# A nanobody against the J domain of DjlA

The target is the J domain of the co-chaperone DjlA from *Aliivibrio fischeri*. J domains are small helical modules that stimulate Hsp70 chaperones.

Target sequence: DAYNLLGISEDADPKTIKRAHRKLMNEHHPDKLVAKGLPPEMMNMAKEKAQEIQAAYDLIKKEKGIK

The site spans two helices and the loop between them, with charged residues flanking a patch of leucines and methionines. The binder is a 126-residue nanobody, numbered sequentially along its chain, as is the target.

Starting design: DVQLVESGGGLVQAGGSLRLSCAASGFTFSYEAMYWGRQAPGKGREWVSGISLKGNRTAYASSVKGRFTISRDNAKNTLYLQMNNLKPEDTALYYCVKIGDAGERSSPNYEGGFYWGQGTQVTVSS

Predicted complex (target, then binder):
Amino acid sequence: DAYNLLGISEDADPKTIKRAHRKLMNEHHPDKLVAKGLPPEMMNMAKEKAQEIQAAYDLIKKEKGIK
Amino acid sequence: DVQLVESGGGLVQAGGSLRLSCAASGFTFSYEAMYWGRQAPGKGREWVSGISLKGNRTAYASSVKGRFTISRDNAKNTLYLQMNNLKPEDTALYYCVKIGDAGERSSPNYEGGFYWGQGTQVTVSS
Repeated sequence: DAYNLLGISEDADPKTIKRAHRKLMNEHHPDKLVAKGLPPEMMNMAKEKAQEIQAAYDLIKKEKGIK
Repeated sequence: DVQLVESGGGLVQAGGSLRLSCAASGFTFSYEAMYWGRQAPGKGREWVSGISLKGNRTAYASSVKGRFTISRDNAKNTLYLQMNNLKPEDTALYYCVKIGDAGERSSPNYEGGFYWGQGTQVTVSS
């Protein structure tokens, strides 16, 4: 589930996992969306996705022992 | 491939109502916040409404608040916009929108970091 949310295989190496997290945060982070023109009043809809991306990454880091 | 297909537009008298639908495919709909945008003749695109991935948070442009209601049915991969008390200034091409992914950047529907549907025309006569 966490791997599906990041769009990676359960067998992904740490470099792939970190790259996927970085790419998804660049696409979904509220600061990046403001820069792309999303109005402030609509930012709360995006925050949930960014929070889920971060939570999935944190879980995978614990499972794989990644710092 | 990602598809966002809007429907439900048409010609309506001022004060009338319309319900727009957007059928989504090619991605996990329940993982995405969804938005409605519009473009009136001779103007740029503007954001109309947004809804969180679970549907528990919504937002509206001030010009439509109290008249429009966004909703979603994640089981049917469908986004809705109920438009009541329509005004001539609501006349526009209405778009279903999501945050664009890197793999979508080559699509003609990807613009400005977002993926836009083809739009459905709403025309409100006085």

At the outset, the binder's A33, Y35, W47 and A59 cover the target's L38, P39, M42 and M45. In CDR3, I99 and F114 meet the target's H28, L33, K36 and L38, while the binder's E32 and R57 form salt bridges to K49 and E48, respectively.

All structures and effects described here come from computation, with no experiment behind them. Mutations are always in the binder, and each mutant is compared with the incumbent, the best design up to that point.

## The CDR2 edge and CDR3

The first mutant combines L53F, D101S and G112N, and is predicted to leave binding about unchanged. In CDR2, F53 keeps the leucine's contacts with the target's E48 and K49 and extends to E52. S101, like the aspartate before it, only grazes the target's E27. N112 lies against the target's K36 and hydrogen bonds to its backbone, although the binder's F114 loses touch with that lysine.

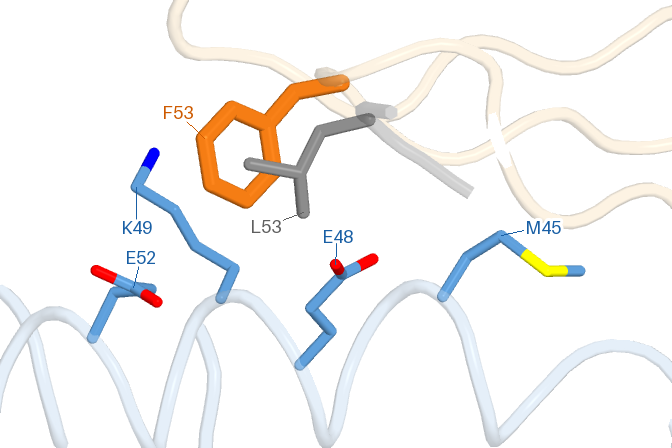
L53F beside the target's M45, E48, K49 and E52, with the old side chain gray, the new one orange and target residues blue. These views use one predicted model apiece and draw its polar contacts as dashes; the text goes by what most predictions agree on, which may be fewer bonds.

With L53F, A102E and G112N, the likelihood of binding is again much the same, by the model. N112 engages the target's K36 as before, but F53 now trades E48 and K49 for E52. E102 retains the backbone hydrogen bond to the target's E27 and reaches K23, at the price of bringing two negative charges together. The starting design remains the incumbent.

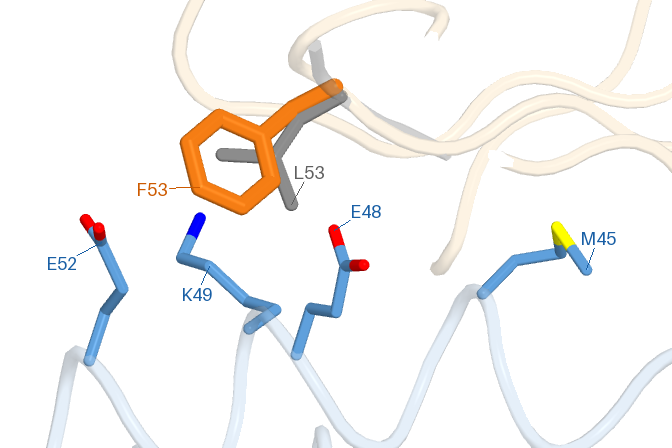
L53F with the target's M45, E48, K49 and E52.

Y35S, R57Y and G100K together make the nanobody far less likely to bind, by the model. No reliable complex emerges, so only the old contacts offer clues. The binder's Y35 covered the target's L38, M42 and M45, a surface that serine is too small to span. The mutant also gives up R57's salt bridge to E48 and puts a long side chain where glycine skirted E27.

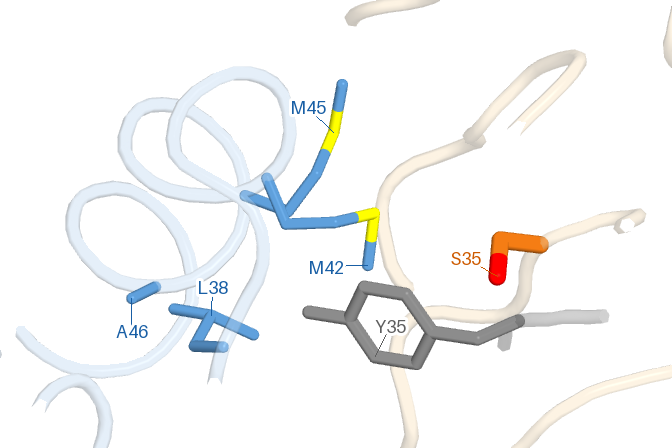
Y35S and the target's L38, M42, M45 and A46.

The pair D101S and G112N is predicted to strengthen binding, and becomes the incumbent. N112 adds the contact and backbone hydrogen bond with the target's K36 that glycine lacked, and the binder's Y31 gains a hydrogen bond to the backbone of D1. S101 still hardly touches E27, though removing an acid near that glutamate may help. This mutant differs from the first only in retaining L53, which suggests that phenylalanine there cancels the benefit.

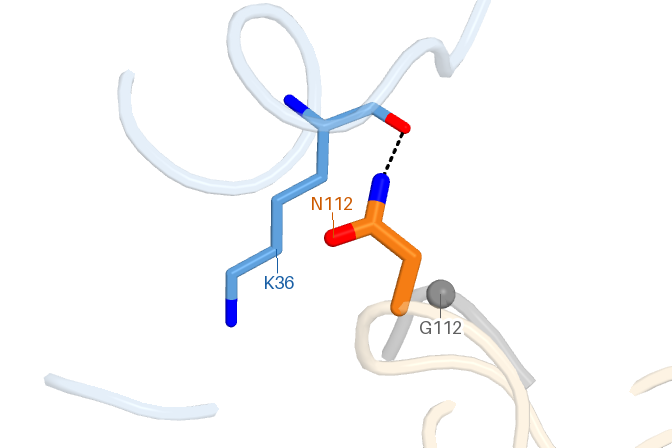
G112N next to the target's K36.

## Around the methionines and the target loop

S52R with I99L is predicted to weaken binding sharply, and the model cannot place the nanobody with confidence. In the incumbent, S52 hydrogen bonds to the target's E48, and I99 rests against H28 and L33. Arginine complements a glutamate in charge but may be too long for this spot, while leucine branches differently from isoleucine. Either could be responsible.

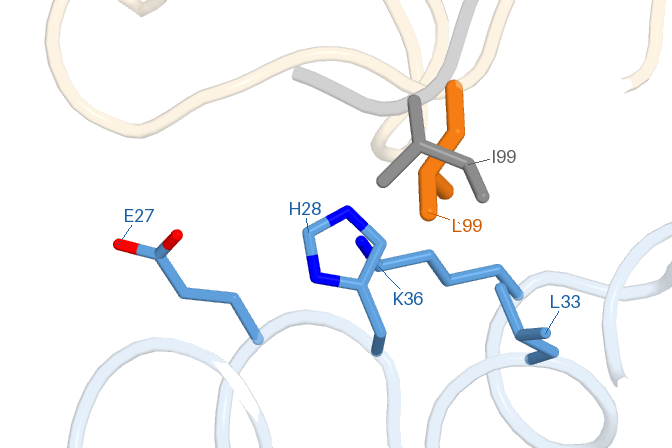
I99L among the target's E27, H28, L33 and K36.

A mutant carrying A33F and K54H is much less likely to bind, by the model. F33 extends the alanine's contact with the target's M45 to E48 and K49, but H54 makes no lasting contact where lysine formed a salt bridge with E52. Histidine is shorter and mostly uncharged, and the larger ring at 33 evidently offers no net rescue.

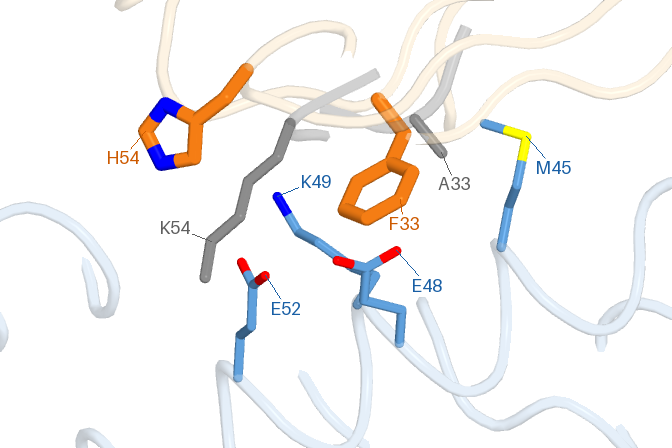
A33F and K54H facing the target's M45, E48, K49 and E52.

Combining G50M and N112R is predicted to weaken binding greatly, leaving no dependable pose. The binder's G50 sits at the margin of the target's M42 and M45, where a side chain may have little room. Arginine at 112 would replace the asparagine that bonds to K36 and bring positive charge toward that lysine.

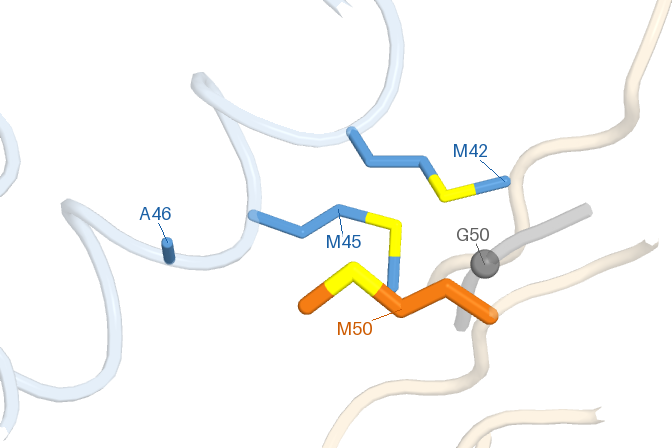
G50M near the target's M42, M45 and A46.

By the model, I51W plus S101H is also far less likely to bind, with no trustworthy complex to inspect. The original residues scarcely touch the target, I51 at M45 and S101 at E27, so lost contacts explain little. Position 51 usually points into a nanobody's own core, which tryptophan might disturb.

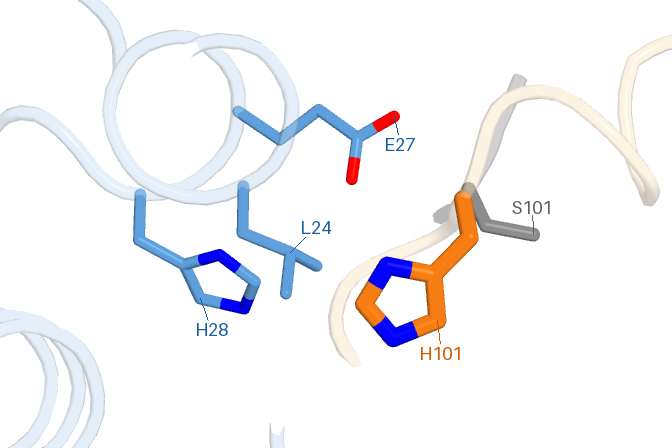
S101H beside the target's L24, E27 and H28.

N112G and F114L are predicted to weaken binding severely. Restoring glycine forfeits the hydrogen bond and close contact with the target's K36. Leucine at 114 still reaches that lysine but misses L33 and L38, which the phenyl ring covered. A new contact between the binder's A59 and the target's E41 does not compensate for this thinner grip.

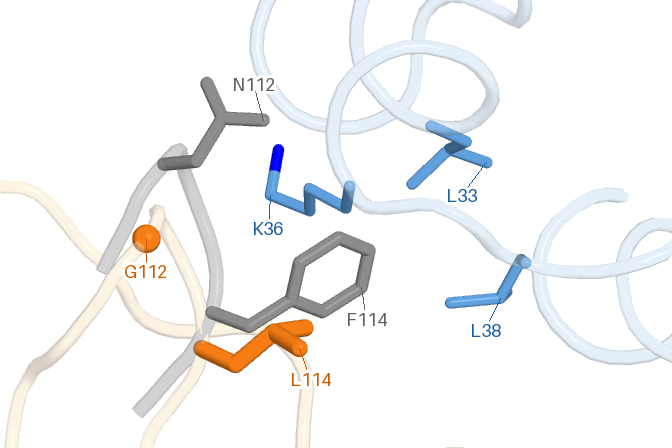
F114L and N112G with the target's L33, K36 and L38.

The mutant with G50W and N112E has a much lower chance of binding, by the model, and its placement is uncertain. Glutamate might seem a natural partner for the target's K36, but the asparagine's hydrogen bond was to the backbone. Any electrostatic benefit could also be masked by tryptophan crowding the target's M42 and M45.

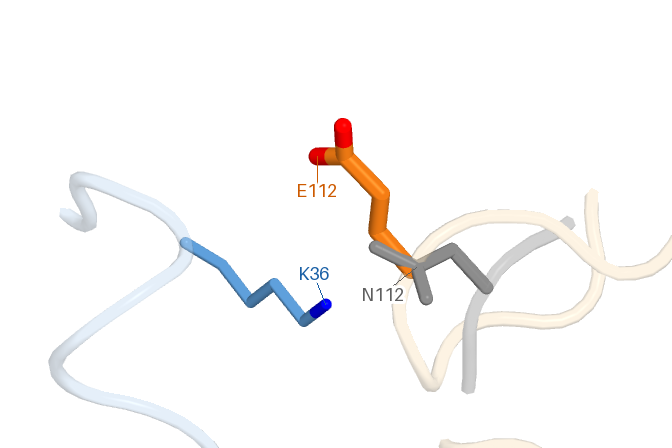
N112E and the target's K36.

For K54Y with N112W, the model predicts much weaker binding. Y54 touches and hydrogen bonds to the target's E52 but cannot form a salt bridge. W112 abandons K36 and merely brushes L33. The pose shifts as well: the binder's Y31 leaves the target's D1, N4 and L5 to lean on K49, and Y35 finds hydrogen bonds to the backbone of M42 and A46.

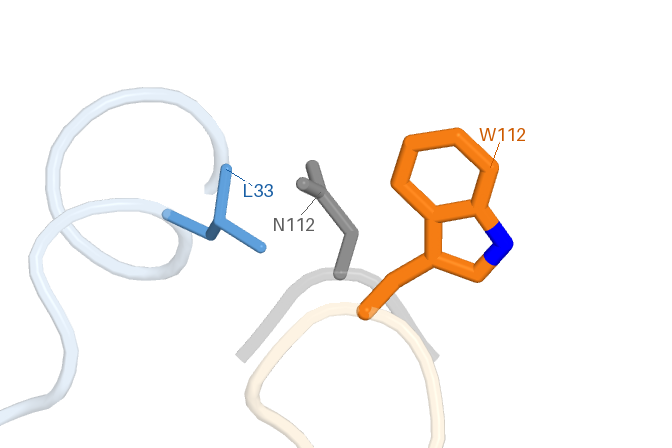
N112W near the target's L33, with the old binder superimposed on the new pose.

## CDR1, CDR2 and the base of CDR3

Y31N and F114L leave the design less likely to bind, by the model. N31 keeps the contact with the target's L5 and the backbone hydrogen bond to K49, while exchanging a bond to D1's backbone for one to N4's. L114 again misses the target's L33 and L38, and the binder's N112 loses its hydrogen bond to K36. The recurring gap suggests that leucine is a poor substitute for the ring at 114.

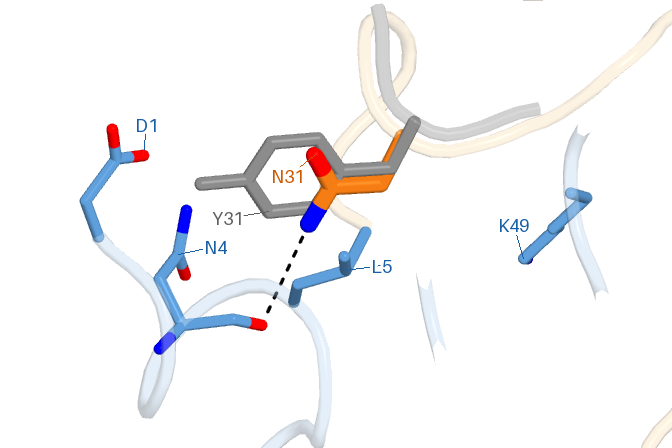
Y31N with the target's D1, N4, L5 and K49.

The aromatic set Y31F, L53Y and F114Y is predicted to weaken binding. F31, lacking the hydroxyl, leaves the target's D1, N4 and L5 for H28 and K49. Y53 hydrogen bonds to the target's E52, and Y114 to the backbone of K36 and L38, though it loses L33. Meanwhile the binder's E32 loses its salt bridge to K49, Y35 leaves M45 and I99 leaves H28. The new bonds appear to come at the expense of the established fit.

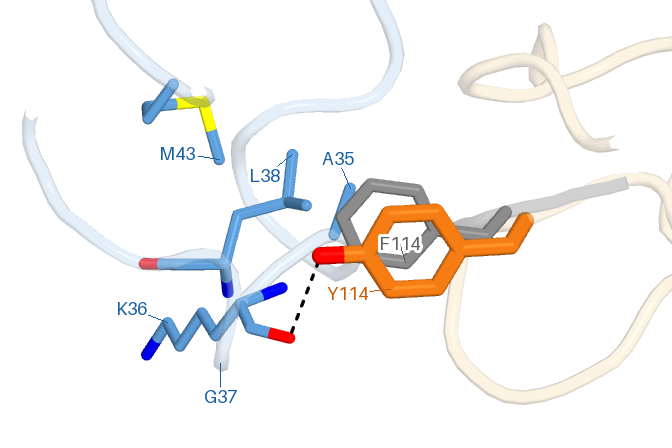
F114Y by the target's A35, K36, G37, L38 and M43, with the old binder superimposed on the new pose.

With E32T and G50I, binding becomes far less likely, by the model, and no convincing complex forms. Threonine cannot reproduce the salt bridge from the binder's E32 to the target's K49. Isoleucine adds branched bulk beside the target's M42 and M45.

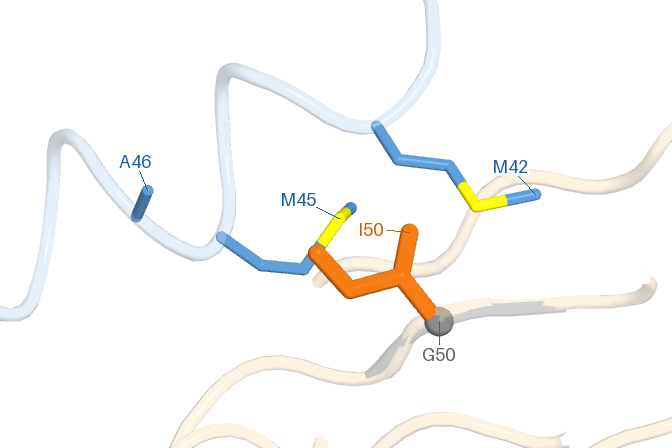
G50I near the target's M42, M45 and A46, with the mutant superimposed on the earlier design's pose.

G50L with A59S is likewise predicted to weaken binding drastically, without a reliable pose. Serine puts a polar group where alanine met the target's M42, and leucine enlarges a position at the edge of M42 and M45. Every replacement of the binder's G50 has fared this way. Crowding is a plausible common cause, although each came with another mutation.

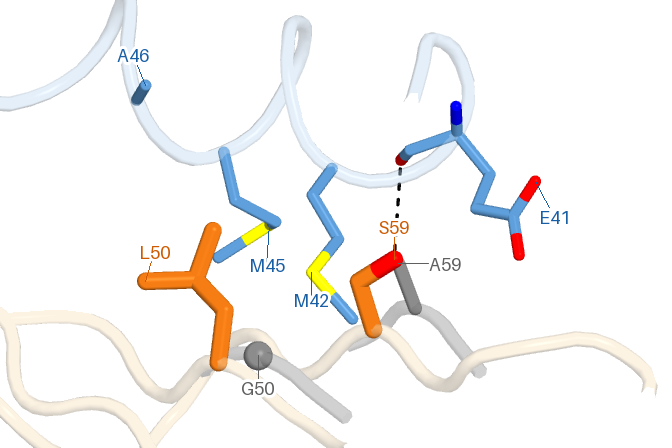
A59S and G50L beside the target's E41, M42, M45 and A46.

Pairing A59Y with F114S lowers the likelihood of binding, by the model. Y59 spreads across the target's P39, E41 and M42, but S114 gives up L33 and L38 and only skims K36. The binder's Y35 also slips off L38 and M45, and W47 moves its hydrogen bond from the backbone of G37 to that of K36. Extra contact at the rim seems not to repay the losses in the hydrophobic center.

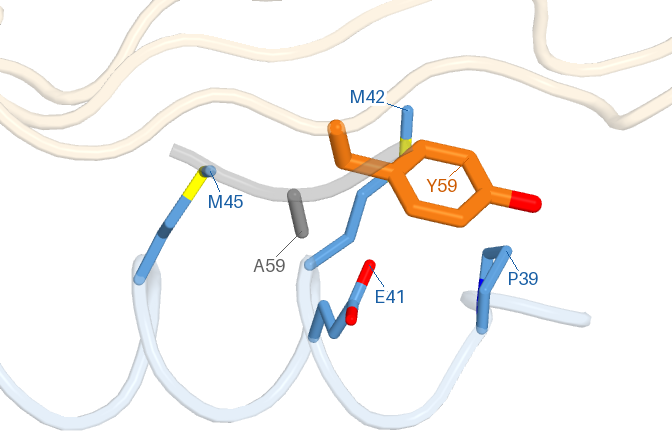
A59Y against the target's P39, E41, M42 and M45.

## The flanking helices

S52G with A102E is predicted to strengthen binding, and both mutations pass into the new incumbent. Glycine surrenders serine's hydrogen bond to the target's E48, but the backbone of the binder's L53 now bonds to that residue, perhaps because the loop can settle closer. E102 reaches the target's K23 and keeps its backbone bond to E27 despite their like charges. A102E appeared earlier in a neutral combination, and neither mutation can be credited alone.

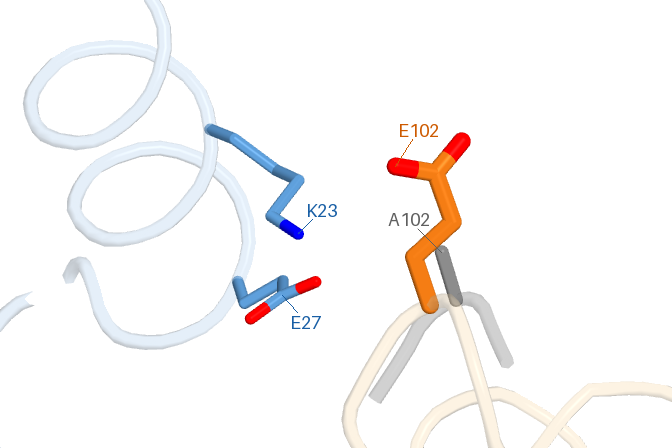
A102E with the target's K23 and E27.

R57Y, I99P and G113A make the design more likely to bind, by the model, and all are retained. In the incumbent, R57 has only glancing contacts, whereas Y57 lies against the target's N44 and E48. P99 keeps H28 but releases L33, and may stiffen CDR3. A113 rests on the target's K36 as N112 lets go of it. The binder's K54 regains its salt bridge to E52 and W47 settles against G37, while Y31 loses its bond to D1. R57Y was also in an unfavorable mutant earlier, so it is evidently tolerated in at least some settings.

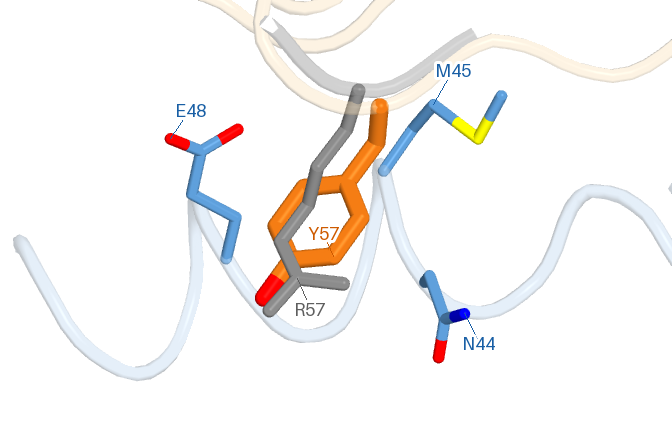
R57Y alongside the target's N44, M45 and E48.

## What the site asks of a binder

The best design carries S52G, R57Y, I99P, D101S, A102E, G112N and G113A. It has a confidently modelled interface and is far more likely to bind than the starting design, by the model.

Final design: DVQLVESGGGLVQAGGSLRLSCAASGFTFSYEAMYWGRQAPGKGREWVSGIGLKGNYTAYASSVKGRFTISRDNAKNTLYLQMNNLKPEDTALYYCVKPGSEGERSSPNYENAFYWGQGTQVTVSS

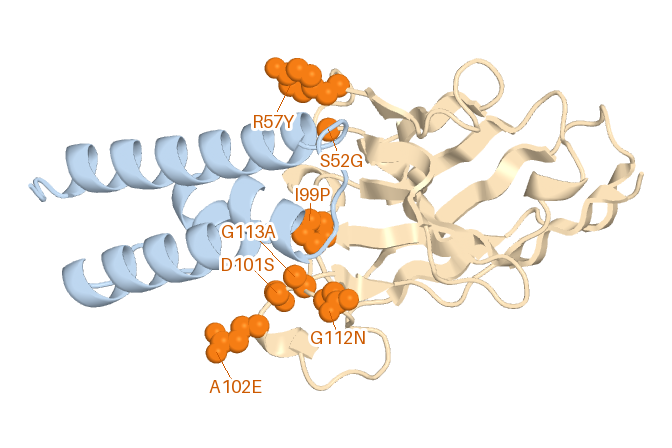
The final complex, with the target pale blue, the binder pale orange and side chains that differ from the start shown as orange spheres.

The predictions favor aromatic cover for the target's hydrophobic center: the binder's Y35 over L38, M42 and M45, W47 over the G37 to M42 stretch, and F114 over L33 and L38. Small residues at binder positions 33, 50, 52 and 59 accompany this fit around the methionines.

At the rim, they favor the binder's E32 opposite K49 and K54 opposite E52, with L53 along that helix. Tyrosines suit position 31, by the target's N4 and L5, and position 57, by N44 and E48. In CDR3, P99 meets the target's H28 and the backbone of E102 bonds to E27. The target's K36 is served by a compact neighbor, first N112 and finally A113.

The predictions argue against adding bulk at binder position 50, shrinking Y35 or F114, removing the charges at 32 and 54, or putting large or charged residues at 112. Because the mutations came in groups, these preferences are inferences about combinations, but added contacts repeatedly fail to pay when existing hydrophobic cover or salt bridges are lost.